Designing a minibinder against a bacterial DRTGG domain-containing protein

The target, a bacterial DRTGG domain-containing protein or one domain of it: MKIKEIAELVEGEIVGAPCDDSYEVVKAFSSDLMSDVLRFSMDETVLITGLCNNQTMRTAEMADLRVVLIGRDKQPDEEMLELAEDSDITIIKSKYSIFKLSGILYDAGIKPLY

The starting binder, 74 residues long: SSMERFLEELYQELVREFGELPKRDLRTIVEKIGRAYQREMAGESEEAIKASIREWLEFIRGDLRIELARLRAQ

Predicted structure:
Amino acid sequence: MKIKEIAELVEGEIVGAPCDDSYEVVKAFSSDLMSDVLRFSMDETVLITGLCNNQTMRTAEMADLRVVLIGRDKQPDEEMLELAEDSDITIIKSKYSIFKLSGILYDAGIKPLY
Amino acid sequence: SSMERFLEELYQELVREFGELPKRDLRTIVEKIGRAYQREMAGESEEAIKASIREWLEFIRGDLRIELARLRAQ
Repeated sequence: MKIKEIAELVEGEIVGAPCDDSYEVVKAFSSDLMSDVLRFSMDETVLITGLCNNQTMRTAEMADLRVVLIGRDKQPDEEMLELAEDSDITIIKSKYSIFKLSGILYDAGIKPLY
Repeated sequence: SSMERFLEELYQELVREFGELPKRDLRTIVEKIGRAYQREMAGESEEAIKASIREWLEFIRGDLRIELARLRAQ
């Protein structure tokens, strides 16, 4: 699934780094524990999280993530957006809860990480 | 090297506190954090890089305590 398709599906706004139209998301992982994000291979995976801070972006960079889906109507601040842009990470922000975001992507055929 | 020894010591510290979690995961966490800071702080002193790695690791220890508690509750 393309990043823009995910954004449409979750009624999200794309911010941060420019969207890579060739990048395919196959899996999703929902967590507010950044140690979880660092434990797993996040290849072709979107991180779904309610954490909207610089540590989220630092962790995403460390995990080589390309796309982060932030729920609960949270707005990344200017520093967070700069970090995302510098790390080539696209942010999708959405009003939906983490459970709803996970359900929407699961129903659309995105696979769980485990 | 001094950096390799430092990272190995950090890994061993995590194993002593969190050894009930898979050791491979603990090593992966240390390696990812170490690689990221060495890349970002290229050209800064090794002392500054090590200090930044320790600071970020303290944040991660909080998360690891939660994971350990969940494992013990299973």

The target's site is mostly helical. It offers nonpolar Leu33, Met34, Leu38 and Met62 among polar and charged residues such as Ser35, Arg39, Gln55, Arg58 and Glu61. The binder, which carries every mutation below, meets it with its second and third helices. All structures and outcomes here are computational estimates, not measurements.

Is the variant with phenylalanine in place of Lys32 predicted to bind better than the start?

Prediction: No, worse. In the second helix, Lys32 rests against target Leu38 and hydrogen-bonds to the target backbone at Leu38 and Phe40. Phenylalanine cannot make those bonds, which may be why the variant has no reliable modelled position.

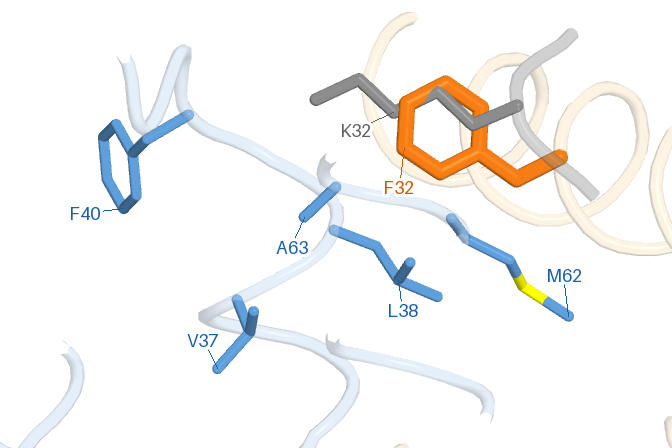
Phenylalanine (orange) in place of Lys32 (gray), with target residues including Leu38 and Phe40 in blue. The close-ups each come from a single predicted structure, whose polar contacts are dashed; only those that persist from model to model count as bonds in the text.

Would serine in place of Trp56 be expected to improve on the best design so far?

Prediction: No, roughly equal. In the third helix, Trp56 lies against target Gln55, Arg58 and Met62, whereas serine only grazes Met62. A new salt bridge from binder Arg39 to target Asp64 may compensate, although binder Glu40 also nears the like-charged target Glu61.

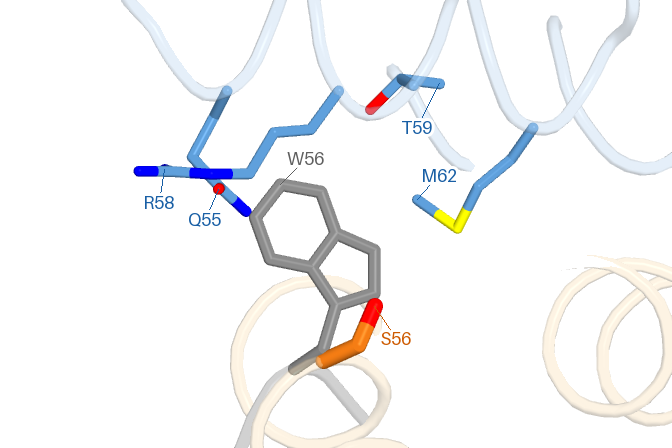
Serine in place of Trp56, with target Gln55, Arg58, Thr59 and Met62.

Does the variant with alanine in place of Ile60 bind less well?

Prediction: Yes, less well. Ile60 reaches from the third helix to target Met34, Ser35 and Leu38. Alanine is probably too short to fill that space, and the variant's placement is uncertain.

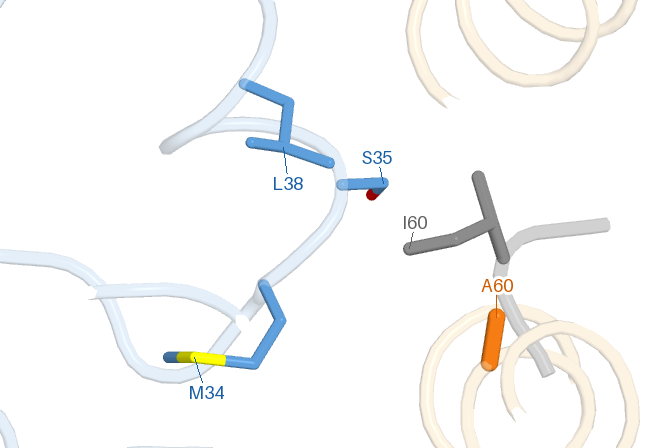
Alanine in place of Ile60, with target Met34, Ser35 and Leu38.

Is serine in place of Thr28 positive, negative or null for affinity?

Prediction: Null, most likely. Thr28, in the second helix, only brushes target Leu38 and Arg39. Serine adds a hydrogen bond to that leucine's backbone, perhaps worth little more than a bond to water.

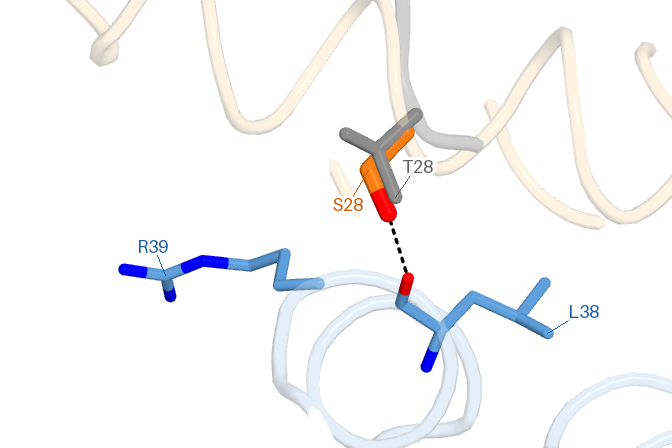
Serine in place of Thr28, with target Leu38 and Arg39.

Is tyrosine in place of Asp63 predicted to make a better binder?

Prediction: No, a worse one. Asp63, in the third helix, touches target Leu33 and Ser35 and hydrogen-bonds to the target backbone at Met34 and Ser35. A bulky ring probably cannot copy the compact carboxylate's geometry, and no dependable arrangement emerges.

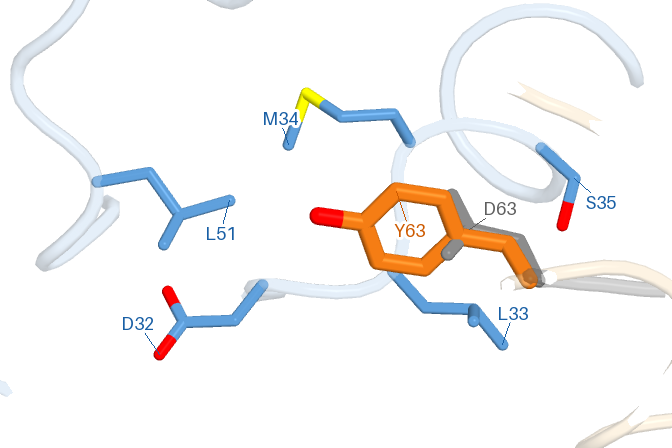
Tyrosine in place of Asp63, with target Leu33, Met34 and Ser35.

Would you expect arginine in place of Ile33 to be an improvement?

Prediction: No, a step backward. Ile33, in the second helix, makes a nonpolar contact with target Leu38. The variant cannot be placed with confidence, plausibly because a long, charged side chain suits that surface poorly.

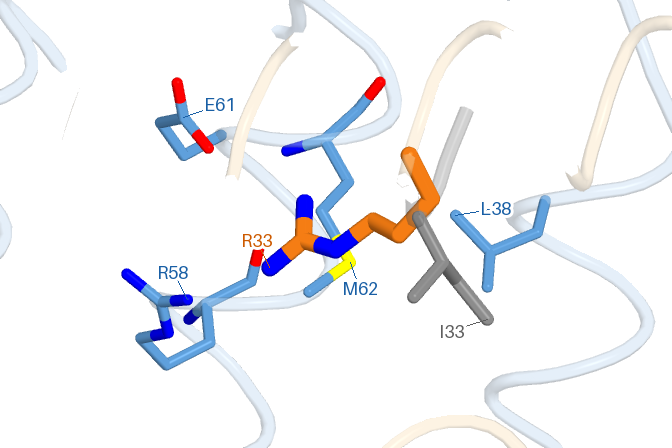
Arginine in place of Ile33, overlaid on the earlier design's pose, with target Leu38, Arg58, Glu61 and Met62.

Does valine in place of Ile66 weaken binding?

Prediction: No, it binds about as well. Ile66, in the third helix, leans on target Leu33. Valine is also branched and nonpolar and might do the same, but the modelled complex is too uncertain to tell.

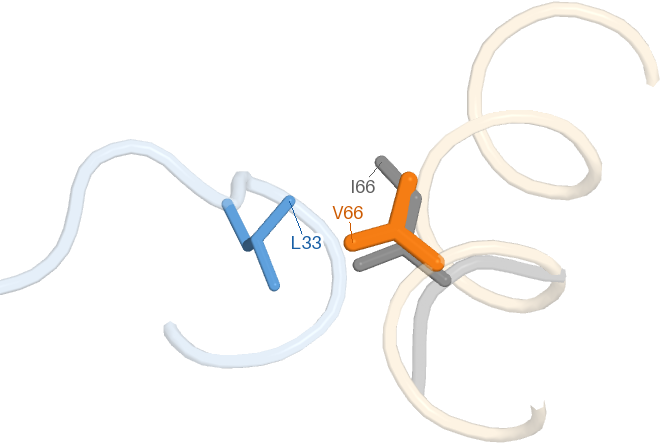
Valine in place of Ile66, with target Leu33.

How would you rate glutamate in place of Arg70 for affinity: positive, negative or null?

Prediction: Negative, most likely. Arg70, late in the third helix, scarcely reaches target Leu33, and the variant has no clear docking position. So faint a contact does not explain the loss.

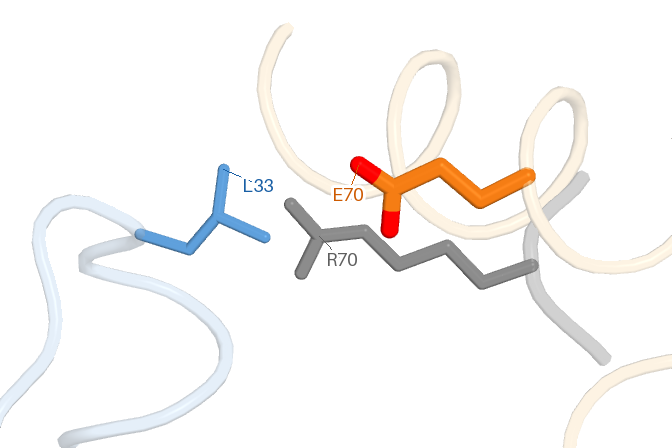
Glutamate in place of Arg70, with target Leu33.

Is the variant with lysine in place of Glu67 predicted to be the better binder?

Prediction: No, comparable. In the third helix, Glu67 hydrogen-bonds to target Ser35 and the backbone of target Asp36, and forms a salt bridge with target Arg39. Reversing the charge might trade that bridge for relief from repulsion by Asp36, though lysine's contacts are unresolved.

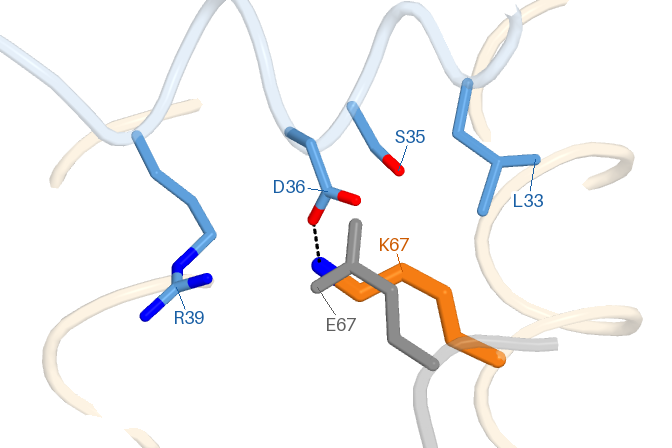
Lysine in place of Glu67, with target Ser35, Asp36 and Arg39.

Would proline in place of Glu67 be expected to improve the design?

Prediction: No, a step backward. This variant also lacks a trustworthy placement. Since lysine is tolerated here, proline's tendency to disrupt helices is a likelier cause than the loss of glutamate's contacts.

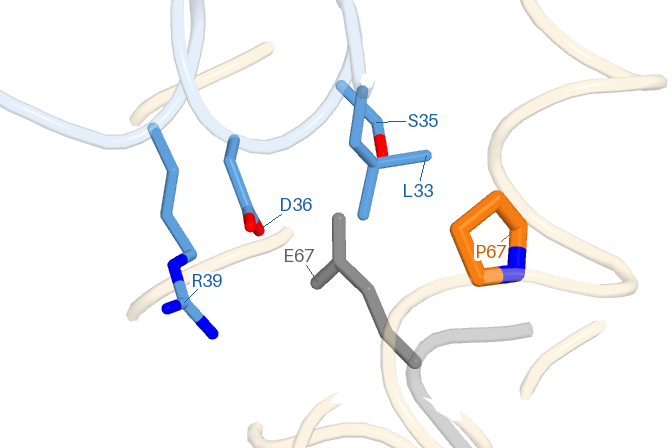
Proline in place of Glu67, with target Ser35, Asp36 and Arg39.

Does the variant with arginine in place of Lys23 bind less well?

Prediction: No, just as well. This second-helix mutation keeps the positive charge, and neither side chain has a lasting contact with the target.

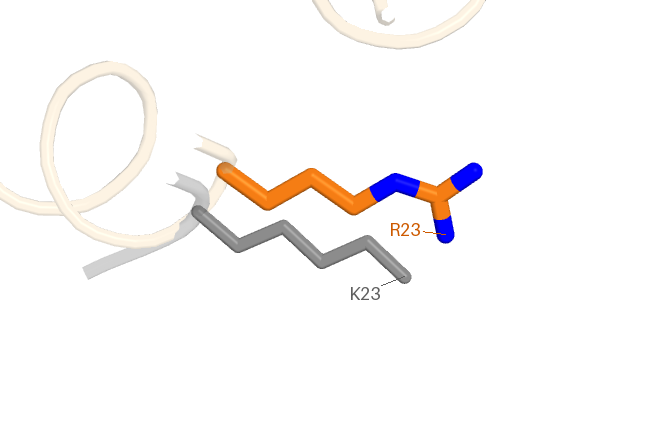
Arginine in place of Lys23, with no target residue close enough to draw.

Is tyrosine in place of Ala36 positive, negative or null for affinity?

Prediction: Positive, most likely. Ala36, in the second helix, touches only target Met62. Tyrosine keeps that contact while lying against target Glu61 and hydrogen-bonding to it. The wider coverage seems to outweigh binder Glu40 approaching the same negative residue. This variant replaces the start as the best design so far, and Tyr36 is carried forward.

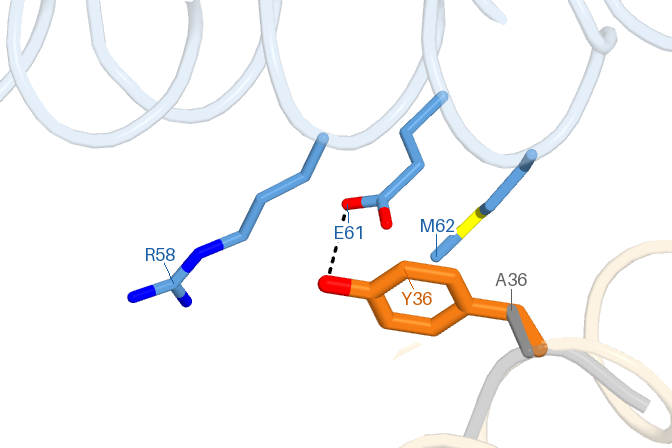
Tyrosine in place of Ala36, with target Arg58, Glu61 and Met62.

Is serine in place of Asp63 predicted to make the Tyr36 design a better binder?

Prediction: No, a worse one. Serine still touches target Ser35, but loses target Leu33 and the backbone hydrogen bonds to target Met34 and Ser35. With both a small and a large replacement faring worse, those bonds look important.

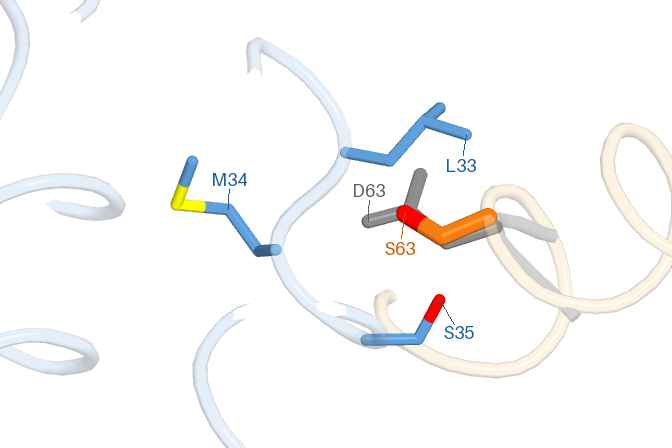
Serine in place of Asp63, with target Leu33, Met34 and Ser35.

Would you expect glycine in place of Glu67 to improve on the best design so far?

Prediction: No, roughly equal. Glycine gives up glutamate's contacts with target Leu33, Ser35, Asp36 and Arg39. As the lysine variant also suggests, their net value seems small, perhaps because repulsion from Asp36 offsets the attractions.

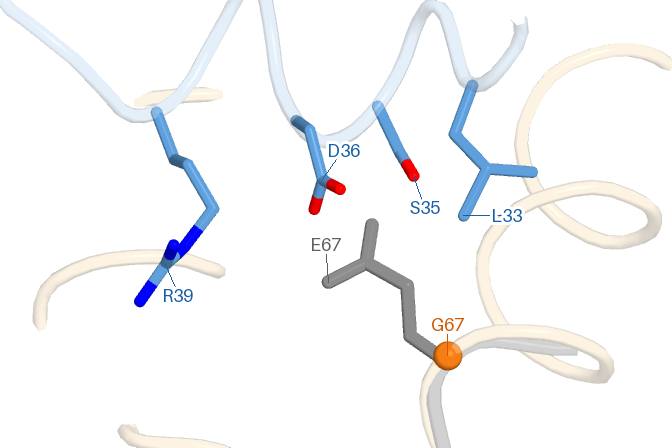
Glycine in place of Glu67, with target Leu33, Ser35, Asp36 and Arg39.

Does lysine in place of Leu64 weaken binding?

Prediction: Yes, greatly. Leu64, in the third helix, sits against target Ser35, and the variant finds no convincing fit. That modest contact hardly explains so large a loss; burying a charge or disturbing the binder's own packing may contribute.

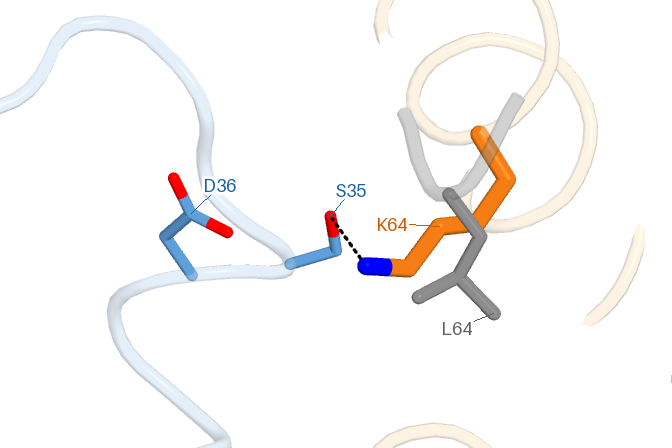
Lysine in place of Leu64, with target Ser35 and Asp36.

How would you rate arginine in place of Ala51 for affinity: positive, negative or null?

Prediction: Null, most likely. Neither residue steadily engages the target from this third-helix position, so the added length and charge apparently go unused.

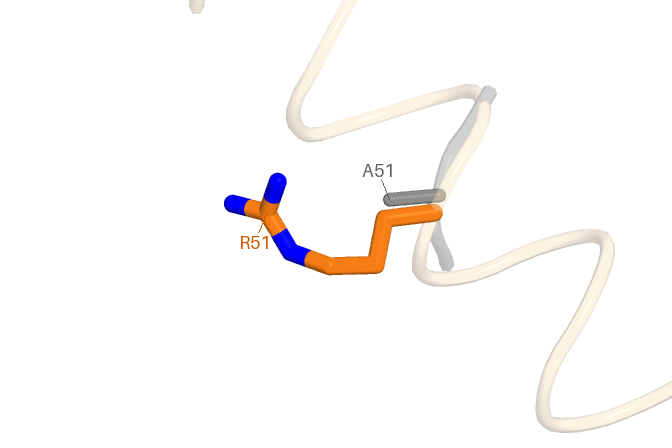
Arginine in place of Ala51, with no target residue close enough to draw.

Is the variant with phenylalanine in place of Trp56 predicted to be the better binder?

Prediction: Yes, far better. Phenylalanine keeps the contacts with target Gln55, Arg58 and Met62 and adds target Thr59. Binder Ile33 now reaches target Met62, and binder Tyr36 reaches target Arg58, suggesting that the smaller ring lets the surfaces fit more closely.

The gain comes despite lost hydrogen bonds from Tyr36 to target Glu61 and from Glu67 to the backbone of target Asp36, and lost packing between Asp63 and target Ser35. Phe56 joins Tyr36 in the best design so far.

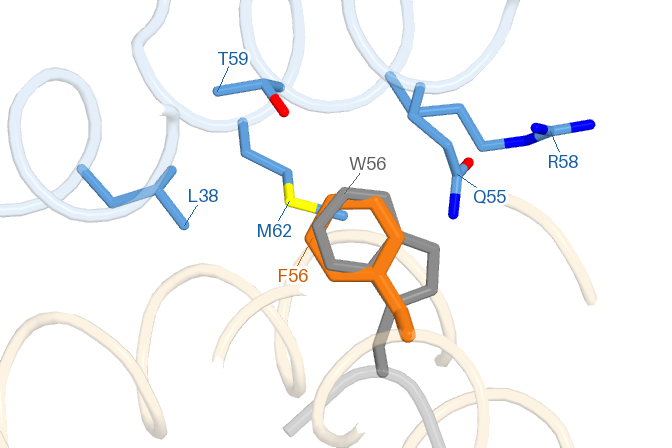
Phenylalanine in place of Trp56, with target Gln55, Arg58, Thr59 and Met62.

Does the variant with tyrosine in place of Ile60 bind less well than that design?

Prediction: Yes, far less well. Isoleucine fits against target Met34, Ser35 and Leu38, while the tyrosine variant has no well-defined position. Alanine also fares worse here, so the space probably calls for a medium-sized nonpolar side chain.

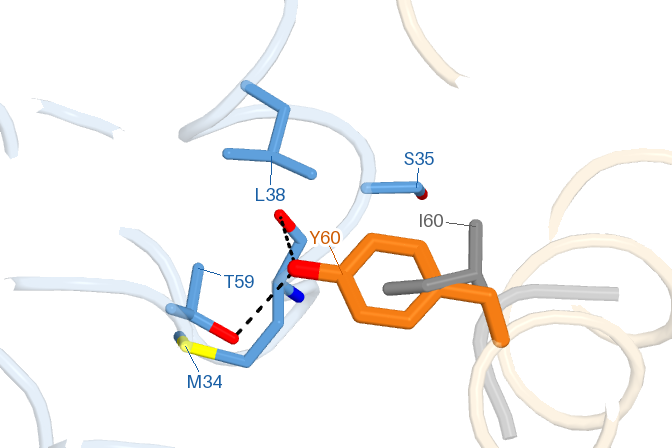
Tyrosine in place of Ile60, with target Met34, Ser35, Leu38 and Thr59.

Is leucine in place of Phe56 positive, negative or null for affinity?

Prediction: Strongly negative, most likely. Leucine retains target Met62 but loses target Gln55, Arg58 and Thr59, and binder Ile33 also parts from Met62. A flat ring seems to span this patch better. Size alone is not the explanation, since serine roughly matches tryptophan in the starting design.

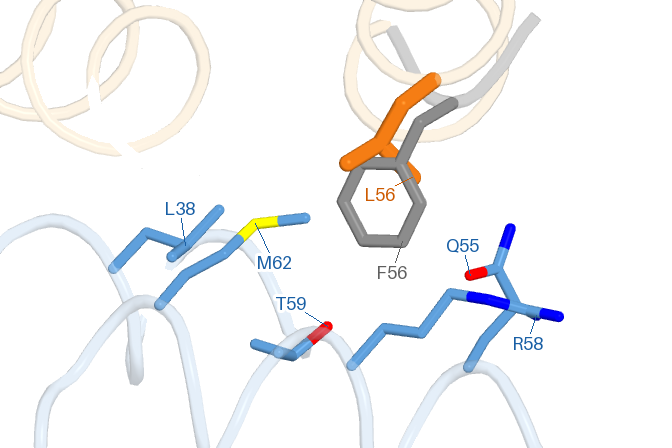
Leucine in place of Phe56, with target Gln55, Arg58, Thr59 and Met62.

The best design overall has tyrosine in place of Ala36 and phenylalanine in place of Trp56. It is predicted to bind far better than the start, with a confidently modelled interface.

Its sequence: SSMERFLEELYQELVREFGELPKRDLRTIVEKIGRYYQREMAGESEEAIKASIREFLEFIRGDLRIELARLRAQ

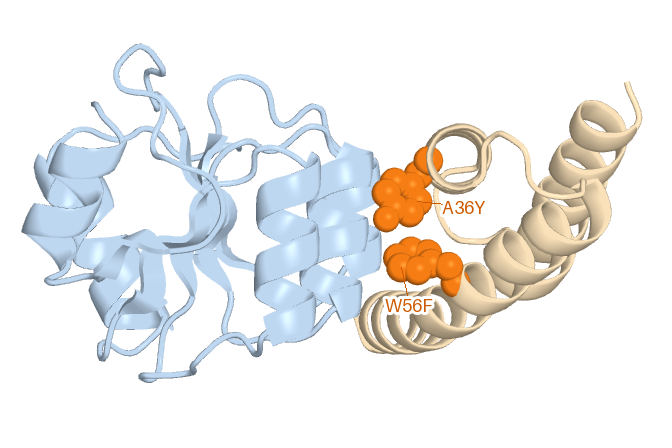
The final complex, with the target pale blue, the binder pale orange, and binder Tyr36 and Phe56 as orange spheres.

The predictions favor a binder that covers the area around target Met62 with well-fitted rings: tyrosine at binder position 36, and phenylalanine rather than tryptophan or leucine at 56. Around target Met34, Ser35 and Leu38, they favor the binder's nonpolar Ile33, Ile60 and Leu64, together with Lys32 and Asp63 for hydrogen bonds to the target backbone.

They disfavor positive charge at binder positions 33 and 64, a much smaller or larger side chain at 60, replacements that give up the backbone bonds at 32 and 63, proline at 67 and glutamate at 70. Conservative mutations at 23, 28 and 66, arginine at 51, and lysine or glycine at 67 make little predicted difference.